Engineer: The site on this stress protein from Cytophagales mixes acidic and basic side chains with hydrophobic ones, across helices and a strand. How does a binder cover the greasy parts while giving the charges suitable partners?

The target sequence is: MSNPRRRFMPRMGATLVAAAAVADVNGQTTKRGKLIHHVFFWLANPNAQEDRAQLLEGLRSLGKIKTLRDFRIGIPAATEARDVIDSSYSFSLFTVFDDIAGHDAYQVDPVHTHFVDTYKHLWKKVTVYDVNDIG

The starting minibinder, 81 residues long, is: GILDGLSEPERREATEFQLDFAESFIQQWQAMKRRRAPREHLRGVAASARKQLADIRAFPGLEPDELARLERLERIAAAFQ

Co-folded model of the target and the binder:
Amino acid sequence: MSNPRRRFMPRMGATLVAAAAVADVNGQTTKRGKLIHHVFFWLANPNAQEDRAQLLEGLRSLGKIKTLRDFRIGIPAATEARDVIDSSYSFSLFTVFDDIAGHDAYQVDPVHTHFVDTYKHLWKKVTVYDVNDIG
Amino acid sequence: GILDGLSEPERREATEFQLDFAESFIQQWQAMKRRRAPREHLRGVAASARKQLADIRAFPGLEPDELARLERLERIAAAFQ
């Protein structure tokens, strides 16, 4: 029986489209975009408040990794109920890096490795969206 | 362990998740190798893949199909350069 769960592949990111690196008529480049690594976690036991608190503790520990340029943890917002809104996740982890190298360094950082080893038993599903920020 | 107290279907589901998770690090390594990521990053991801596989190897009661999948993933990770 195949696993219907999303294969967790830490994305290398799409090749960084040098965001905003558009040459004008004089060959001048513009701003470069960032790499957004946006991860959604589903707790195995979403109603267990102890499990929820533990995963949040682990997620917060990631914030000290030095290649991060932005770092935000969220929960489903109480907006309108619409079919296009997926509110089924437990936590959103939104991270930003300068480029793929920054993302890769984050992924192998001992803090990140410790997070995975300590807390992976708490989640049953992870979905990752790796995004070139194009402005 | 993390499998304690699980029914057989629950144990199988948990084991499959762990195998999928380990495979994700293998796929990450392969993608990083293709784009010539720095060697130290490749080593870090390889270590992560091997750590996940070692954790699964220690699970009690692996079924033959689960062992076969584990062995395939271990062979791939052992070949990382």

Analyst: That depends on which side chain meets which patch. All the structures and effects on binding described here are computed predictions, not laboratory measurements.

Engineer: The starting binder is our baseline, and each change is made in the binder. What happens with R to L at position 35, in helix 1?

Analyst: The arginine rests against target I100 and forms a salt bridge with target D104. With leucine, the design ranks far worse and is dropped. No reliable bound arrangement emerges, so there are no new contacts to interpret. Leucine cannot offer the aspartate a polar partner, which may be the problem.

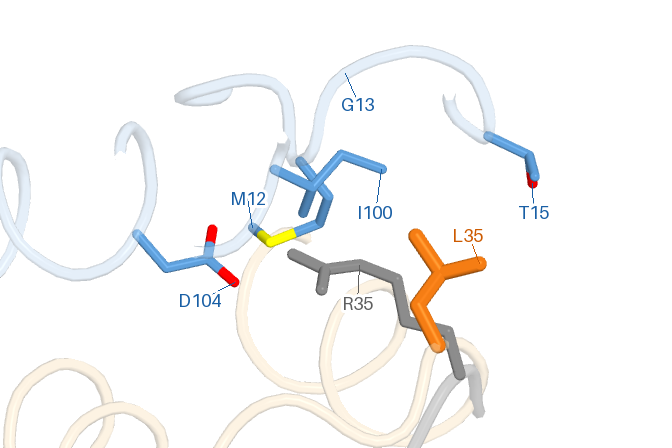
R to L at position 35, overlaid on the earlier design's pose, with the old side chain gray, the new one orange, and target M12, G13, T15, I100 and D104 blue. Throughout, dashed lines are the polar contacts of just the one model drawn; the text follows the consensus of the predictions, so the two can differ.

Engineer: What about Q to N at position 52, in helix 2?

Analyst: The glutamine hydrogen-bonds to target K120. The design ranks about the same, so the baseline stands. Asparagine keeps that bond, while the binder shifts and its K51 loses contact with target D117. The shorter amide apparently does the same job.

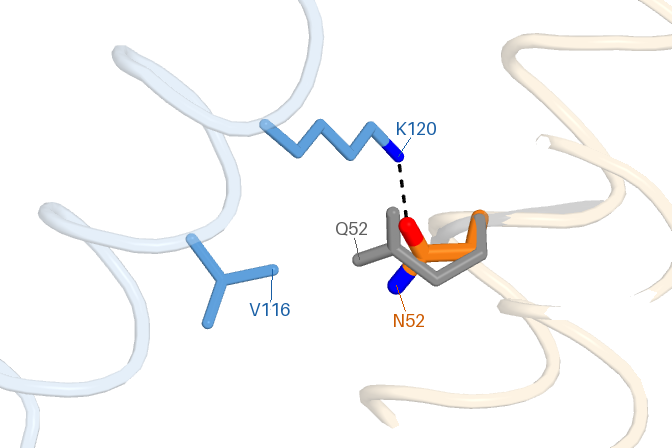
Q to N at position 52 near target V116 and K120, with the old binder overlaid on the new pose.

Engineer: Suppose we combine D to A at position 20 with Q to H at position 28.

Analyst: Both lie in helix 1. D20 has no consistent contact with the target, and Q28 only grazes target H103 and Q107. Predicted binding is essentially unchanged, and neither change is kept. A20 also finds no partner, while H28 lies against target Q107 and hydrogen-bonds to it and to D104. Those added contacts do not explain the level result.

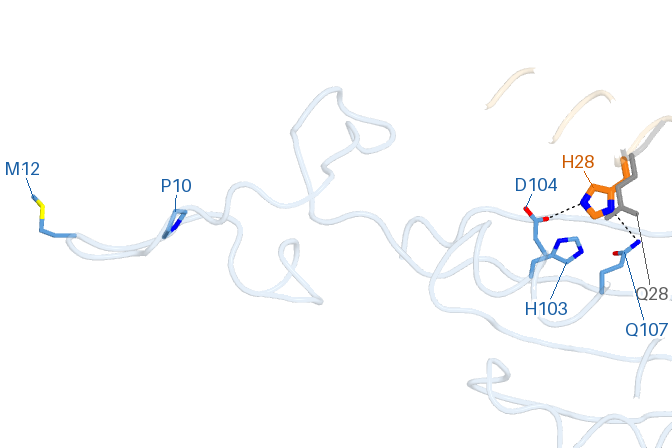
Q to H at position 28, with target P10, M12, H103, D104 and Q107.

Engineer: How does A to R at position 14 fare?

Analyst: This helix 1 alanine makes no lasting contact with the target. The change is predicted to boost binding, and R14 enters the baseline. The arginine lightly brushes target A44, H121 and K124. Its length may bring a polar group to a surface that alanine cannot reach, though such faint contacts are thin evidence.

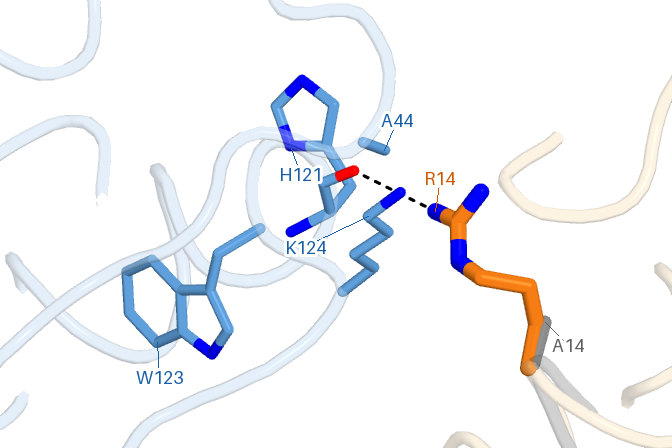
A to R at position 14 near target A44, H121, W123 and K124, with the old binder overlaid on the new pose.

Engineer: And E to K at position 16 together with F to Y at position 25?

Analyst: Neither original residue, both in helix 1, engages the target steadily. The modelled interface improves, and both changes carry forward. K16 still has no regular partner, while Y25 skims target Q107, H112 and V116. Binder D55 also comes near target D117, a pairing of like charges that hardly explains a gain. The tyrosine hydroxyl or the altered overall charge might help, but the two changes cannot be credited separately.

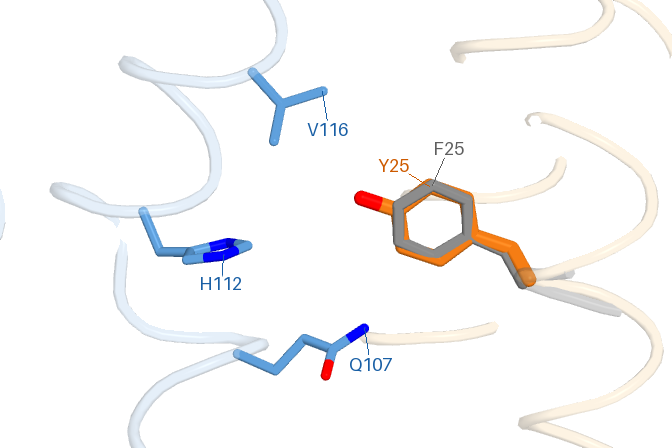
F to Y at position 25, with target Q107, H112 and V116.

Engineer: What does Q to F at position 18 do?

Analyst: The glutamine, in helix 1, only just reaches target K120. The modelled interaction gets much stronger, so F18 joins the baseline. Its ring settles against target K120 and H121, and binder R14 gains a hydrogen bond to the backbone of target W123. Lysine has a long hydrocarbon stem beneath its charge, and that stem and the neighboring histidine probably make a good seat for a flat, nonpolar ring.

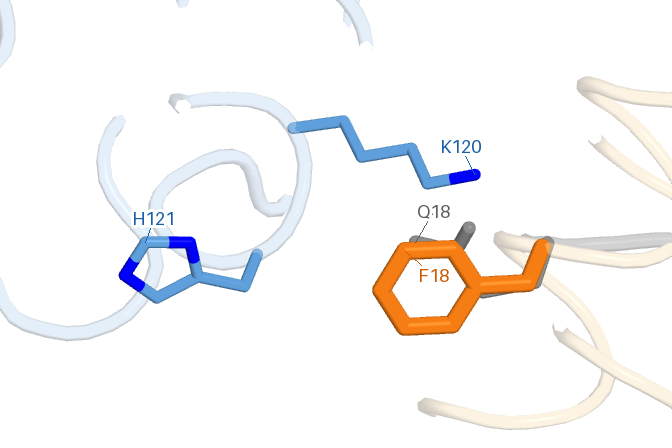
Q to F at position 18, with target K120 and H121.

Engineer: What about I to V at position 2?

Analyst: This loop isoleucine leans on target H121. The ranking hardly moves, and the baseline keeps I2. Valine makes the same contact, suggesting that the extra carbon of isoleucine matters little here.

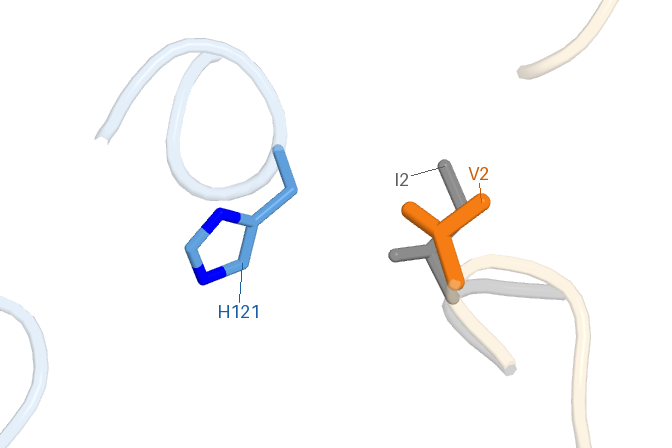
I to V at position 2, with target H121.

Engineer: How does R to Y at position 35 compare?

Analyst: The baseline arginine still meets target I100 and pairs with the charge of D104. The design ranks about level, so R35 stays. Tyrosine retains the I100 contact and hydrogen-bonds to D104. Taken with the leucine result on an earlier baseline, this suggests that the position needs a long side chain with a polar tip, though not necessarily a positive charge.

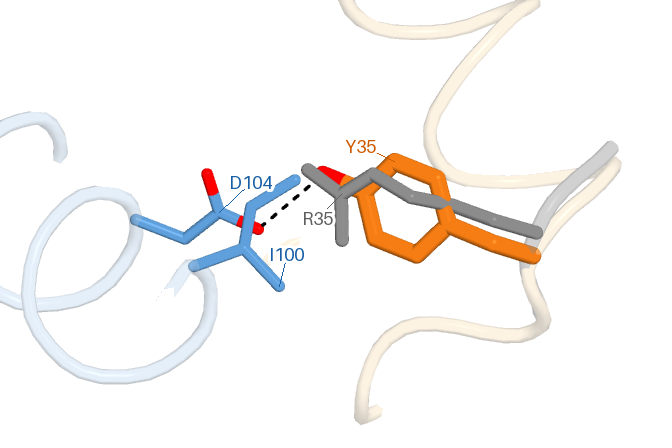
R to Y at position 35, with target I100 and D104.

Engineer: Suppose I to V at position 2 comes with Q to D at position 52.

Analyst: I2 touches target H121, and Q52 both lies along target K120 and hydrogen-bonds to it. The pair is predicted to diminish binding and is set aside. V2 keeps its contact. D52 forms a salt bridge with target K120 but sits near the negative charge of target D117. Binder D55 loses its own bridge to K120 and its closeness to D117, binder Q28 loses a hydrogen bond to target Q107, and binder F17 gains contact with K120.

Since the valine alone is neutral, the aspartate is the likelier cause. It seems to take over an existing salt bridge while facing repulsion of its own.

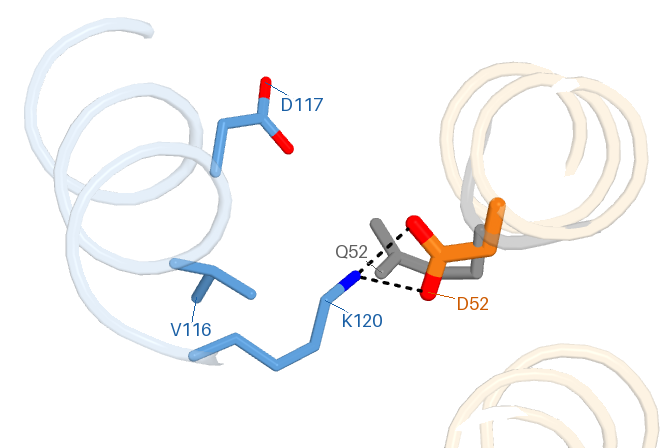
Q to D at position 52, with target V116, D117 and K120.

Engineer: What happens with F to W at position 18?

Analyst: The phenylalanine sits against target K120 and H121. The modelled interface deteriorates, so F18 remains. Tryptophan contacts target K120 and W123 instead. Binder R14 loses its hydrogen bonds to the backbone of target H121 and W123 and now rests on K124, while binder F21 loses contact with W123. The larger ring appears to displace its neighbors.

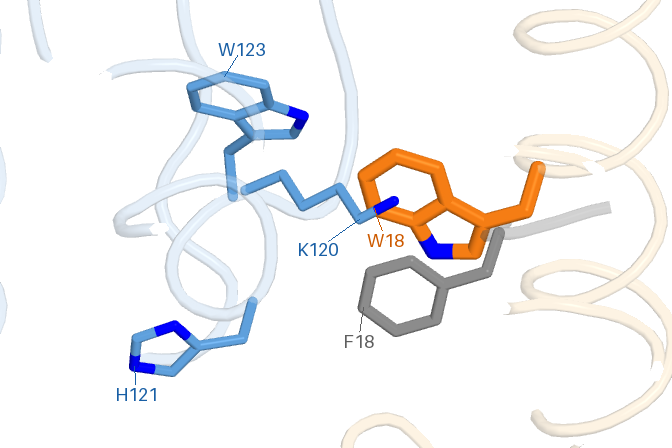
F to W at position 18, with target K120, H121 and W123.

Engineer: And F to V at position 18?

Analyst: Again the starting point is a ring against target K120 and H121. This design ranks worse and is not kept. Valine scarcely reaches K120. In helix 2, binder K51 loses contact with target D117, and binder D55 loses its salt bridge to K120. Valine is probably too short to cover this patch.

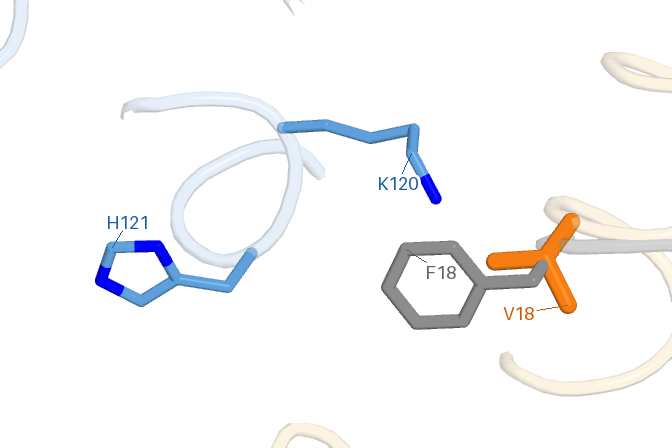
F to V at position 18, with target K120 and H121.

Engineer: What does F to E at position 17 do?

Analyst: This helix 1 ring lies across target W123, K124 and K125, where a loop runs into a strand. The modelled interaction gets much weaker, and the baseline holds. Glutamate keeps only the K124 contact, the binder shifts, and its Q28 loses the hydrogen bond to target Q107. An acid might look attractive beside lysines, but no salt bridge appears. The patch seems to reward covering the tryptophan and the lysine stems instead.

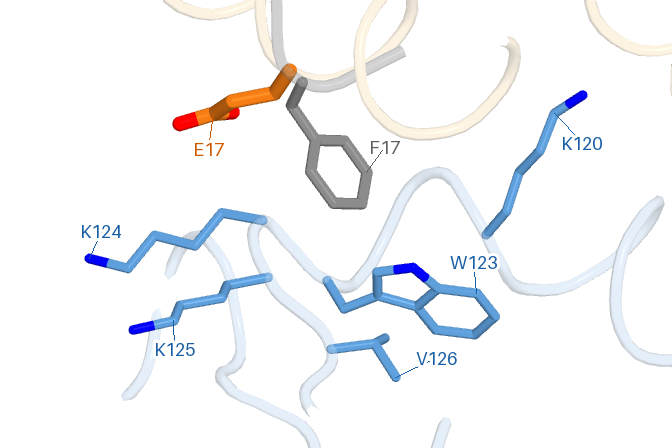
F to E at position 17, with target K120, W123, K124, K125 and V126.

Engineer: How about F to M at position 17?

Analyst: The phenylalanine spans target W123 through K125, as before. Methionine is predicted to diminish binding, so F17 stays. The new side chain reaches W123 and K124 but not K125. The penalty is smaller than with glutamate, which suggests that hydrophobic character does part of the job and a broad, rigid ring does more.

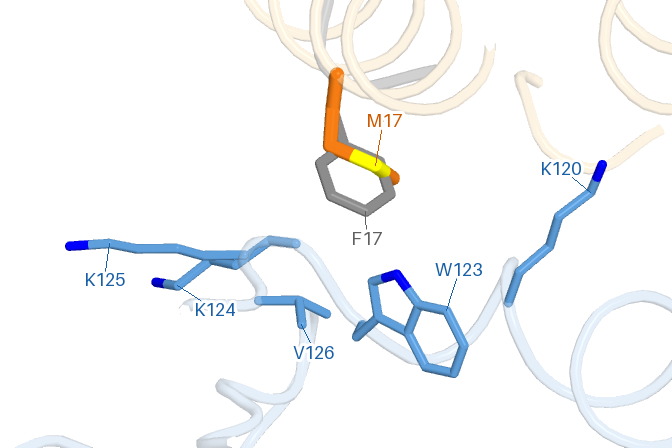
F to M at position 17, with target K120, W123, K124, K125 and V126.

Engineer: Suppose we pair R to L at position 14 with F to W at position 21.

Analyst: R14 hydrogen-bonds to the backbone of target H121 and W123, and F21, also in helix 1, nestles against target V116 and W123. The design ranks far worse, and neither change is adopted. L14 merely grazes W123, while W21 contacts V116, K120 and W123. Packing is also lost between binder F18 and target H121, binder K51 and target D117, and binder Q52 and target K120. A leucine side chain cannot donate hydrogen bonds, and tryptophan may crowd the interface, but their shares of the loss are unknown.

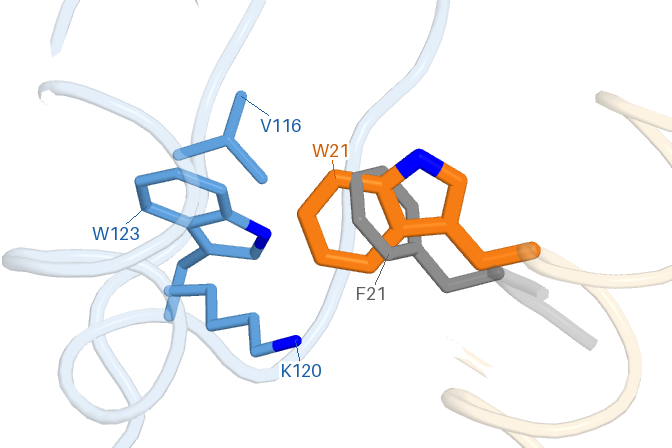
F to W at position 21, with target V116, K120 and W123.

Engineer: What about F to I at position 18 with K to A at position 51?

Analyst: F18 covers target K120 and H121. K51, in helix 2, lies against target D117 and near the like charge of K120. The modelled interaction gets weaker, leaving the baseline as it is. Neither new residue holds a consistent target contact. Losing the ring is a plausible cause, given the valine result, but the shortened side chain at position 51 may contribute too.

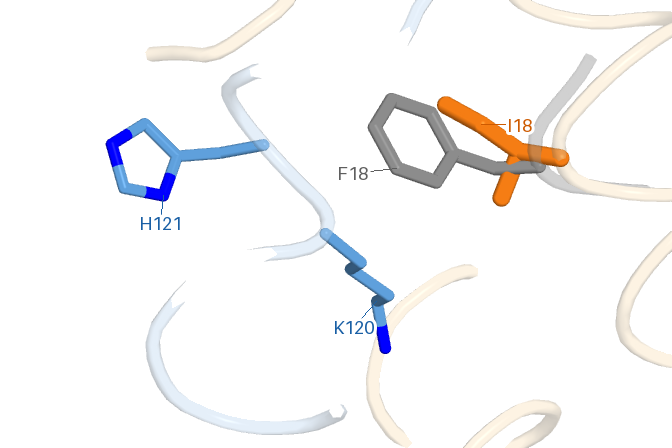
F to I at position 18, with target K120 and H121.

Engineer: How does F to Q at position 21 fare?

Analyst: The ring contacts target V116 and W123. The modelled interface deteriorates sharply, and F21 is retained. Glutamine makes only a glancing contact with W123 and loses V116. A polar amide is presumably a poor cover for these hydrophobic side chains.

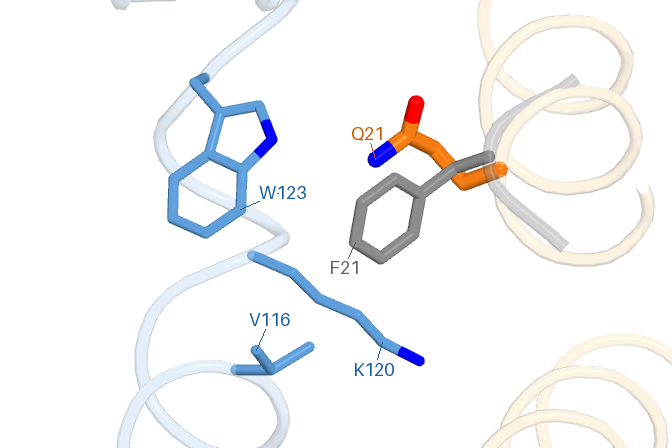
F to Q at position 21, with target V116, K120 and W123.

Engineer: Which design comes out best overall?

Analyst: It carries A to R at position 14, E to K at position 16, Q to F at position 18 and F to Y at position 25. It ranks far better than the start, and its interface is predicted with confidence.

Its sequence is: GILDGLSEPERRERTKFFLDFAESYIQQWQAMKRRRAPREHLRGVAASARKQLADIRAFPGLEPDELARLERLERIAAAFQ

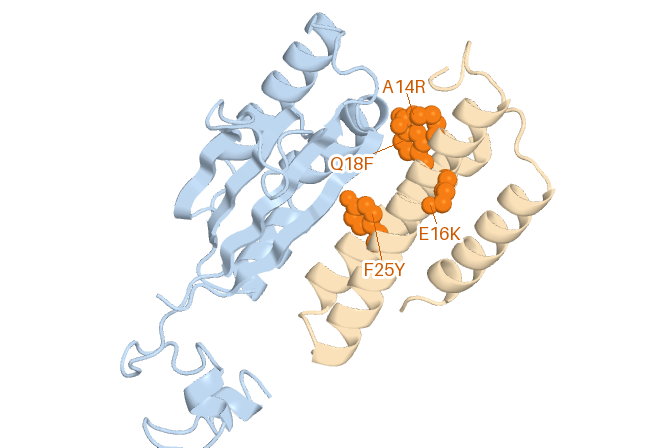
The whole final complex, with the target pale blue, the binder pale orange, and side chains that differ from the start as orange spheres.

Engineer: So what does this target want from a binder?

Analyst: The predictions favor a cluster of phenylalanines on binder helix 1: F17 over target W123, K124 and K125, F18 against K120 and H121, and F21 against V116 and W123. Around it they favor polar partners: arginine at position 14 for the target backbone, a long side chain at 35 that can bond to target D104, and a neutral amide at 52 for target K120. Position 2 accepts either isoleucine or valine.

They disfavor smaller or polar replacements in the cluster, tryptophan at 18 and leucine at 35. Tryptophan at 21, leucine at 14 and aspartate at 52 are also suspect, though each appears only alongside another change. Near this target's lysines, predicted binding is better served by a well-fitted ring than by an added opposite charge.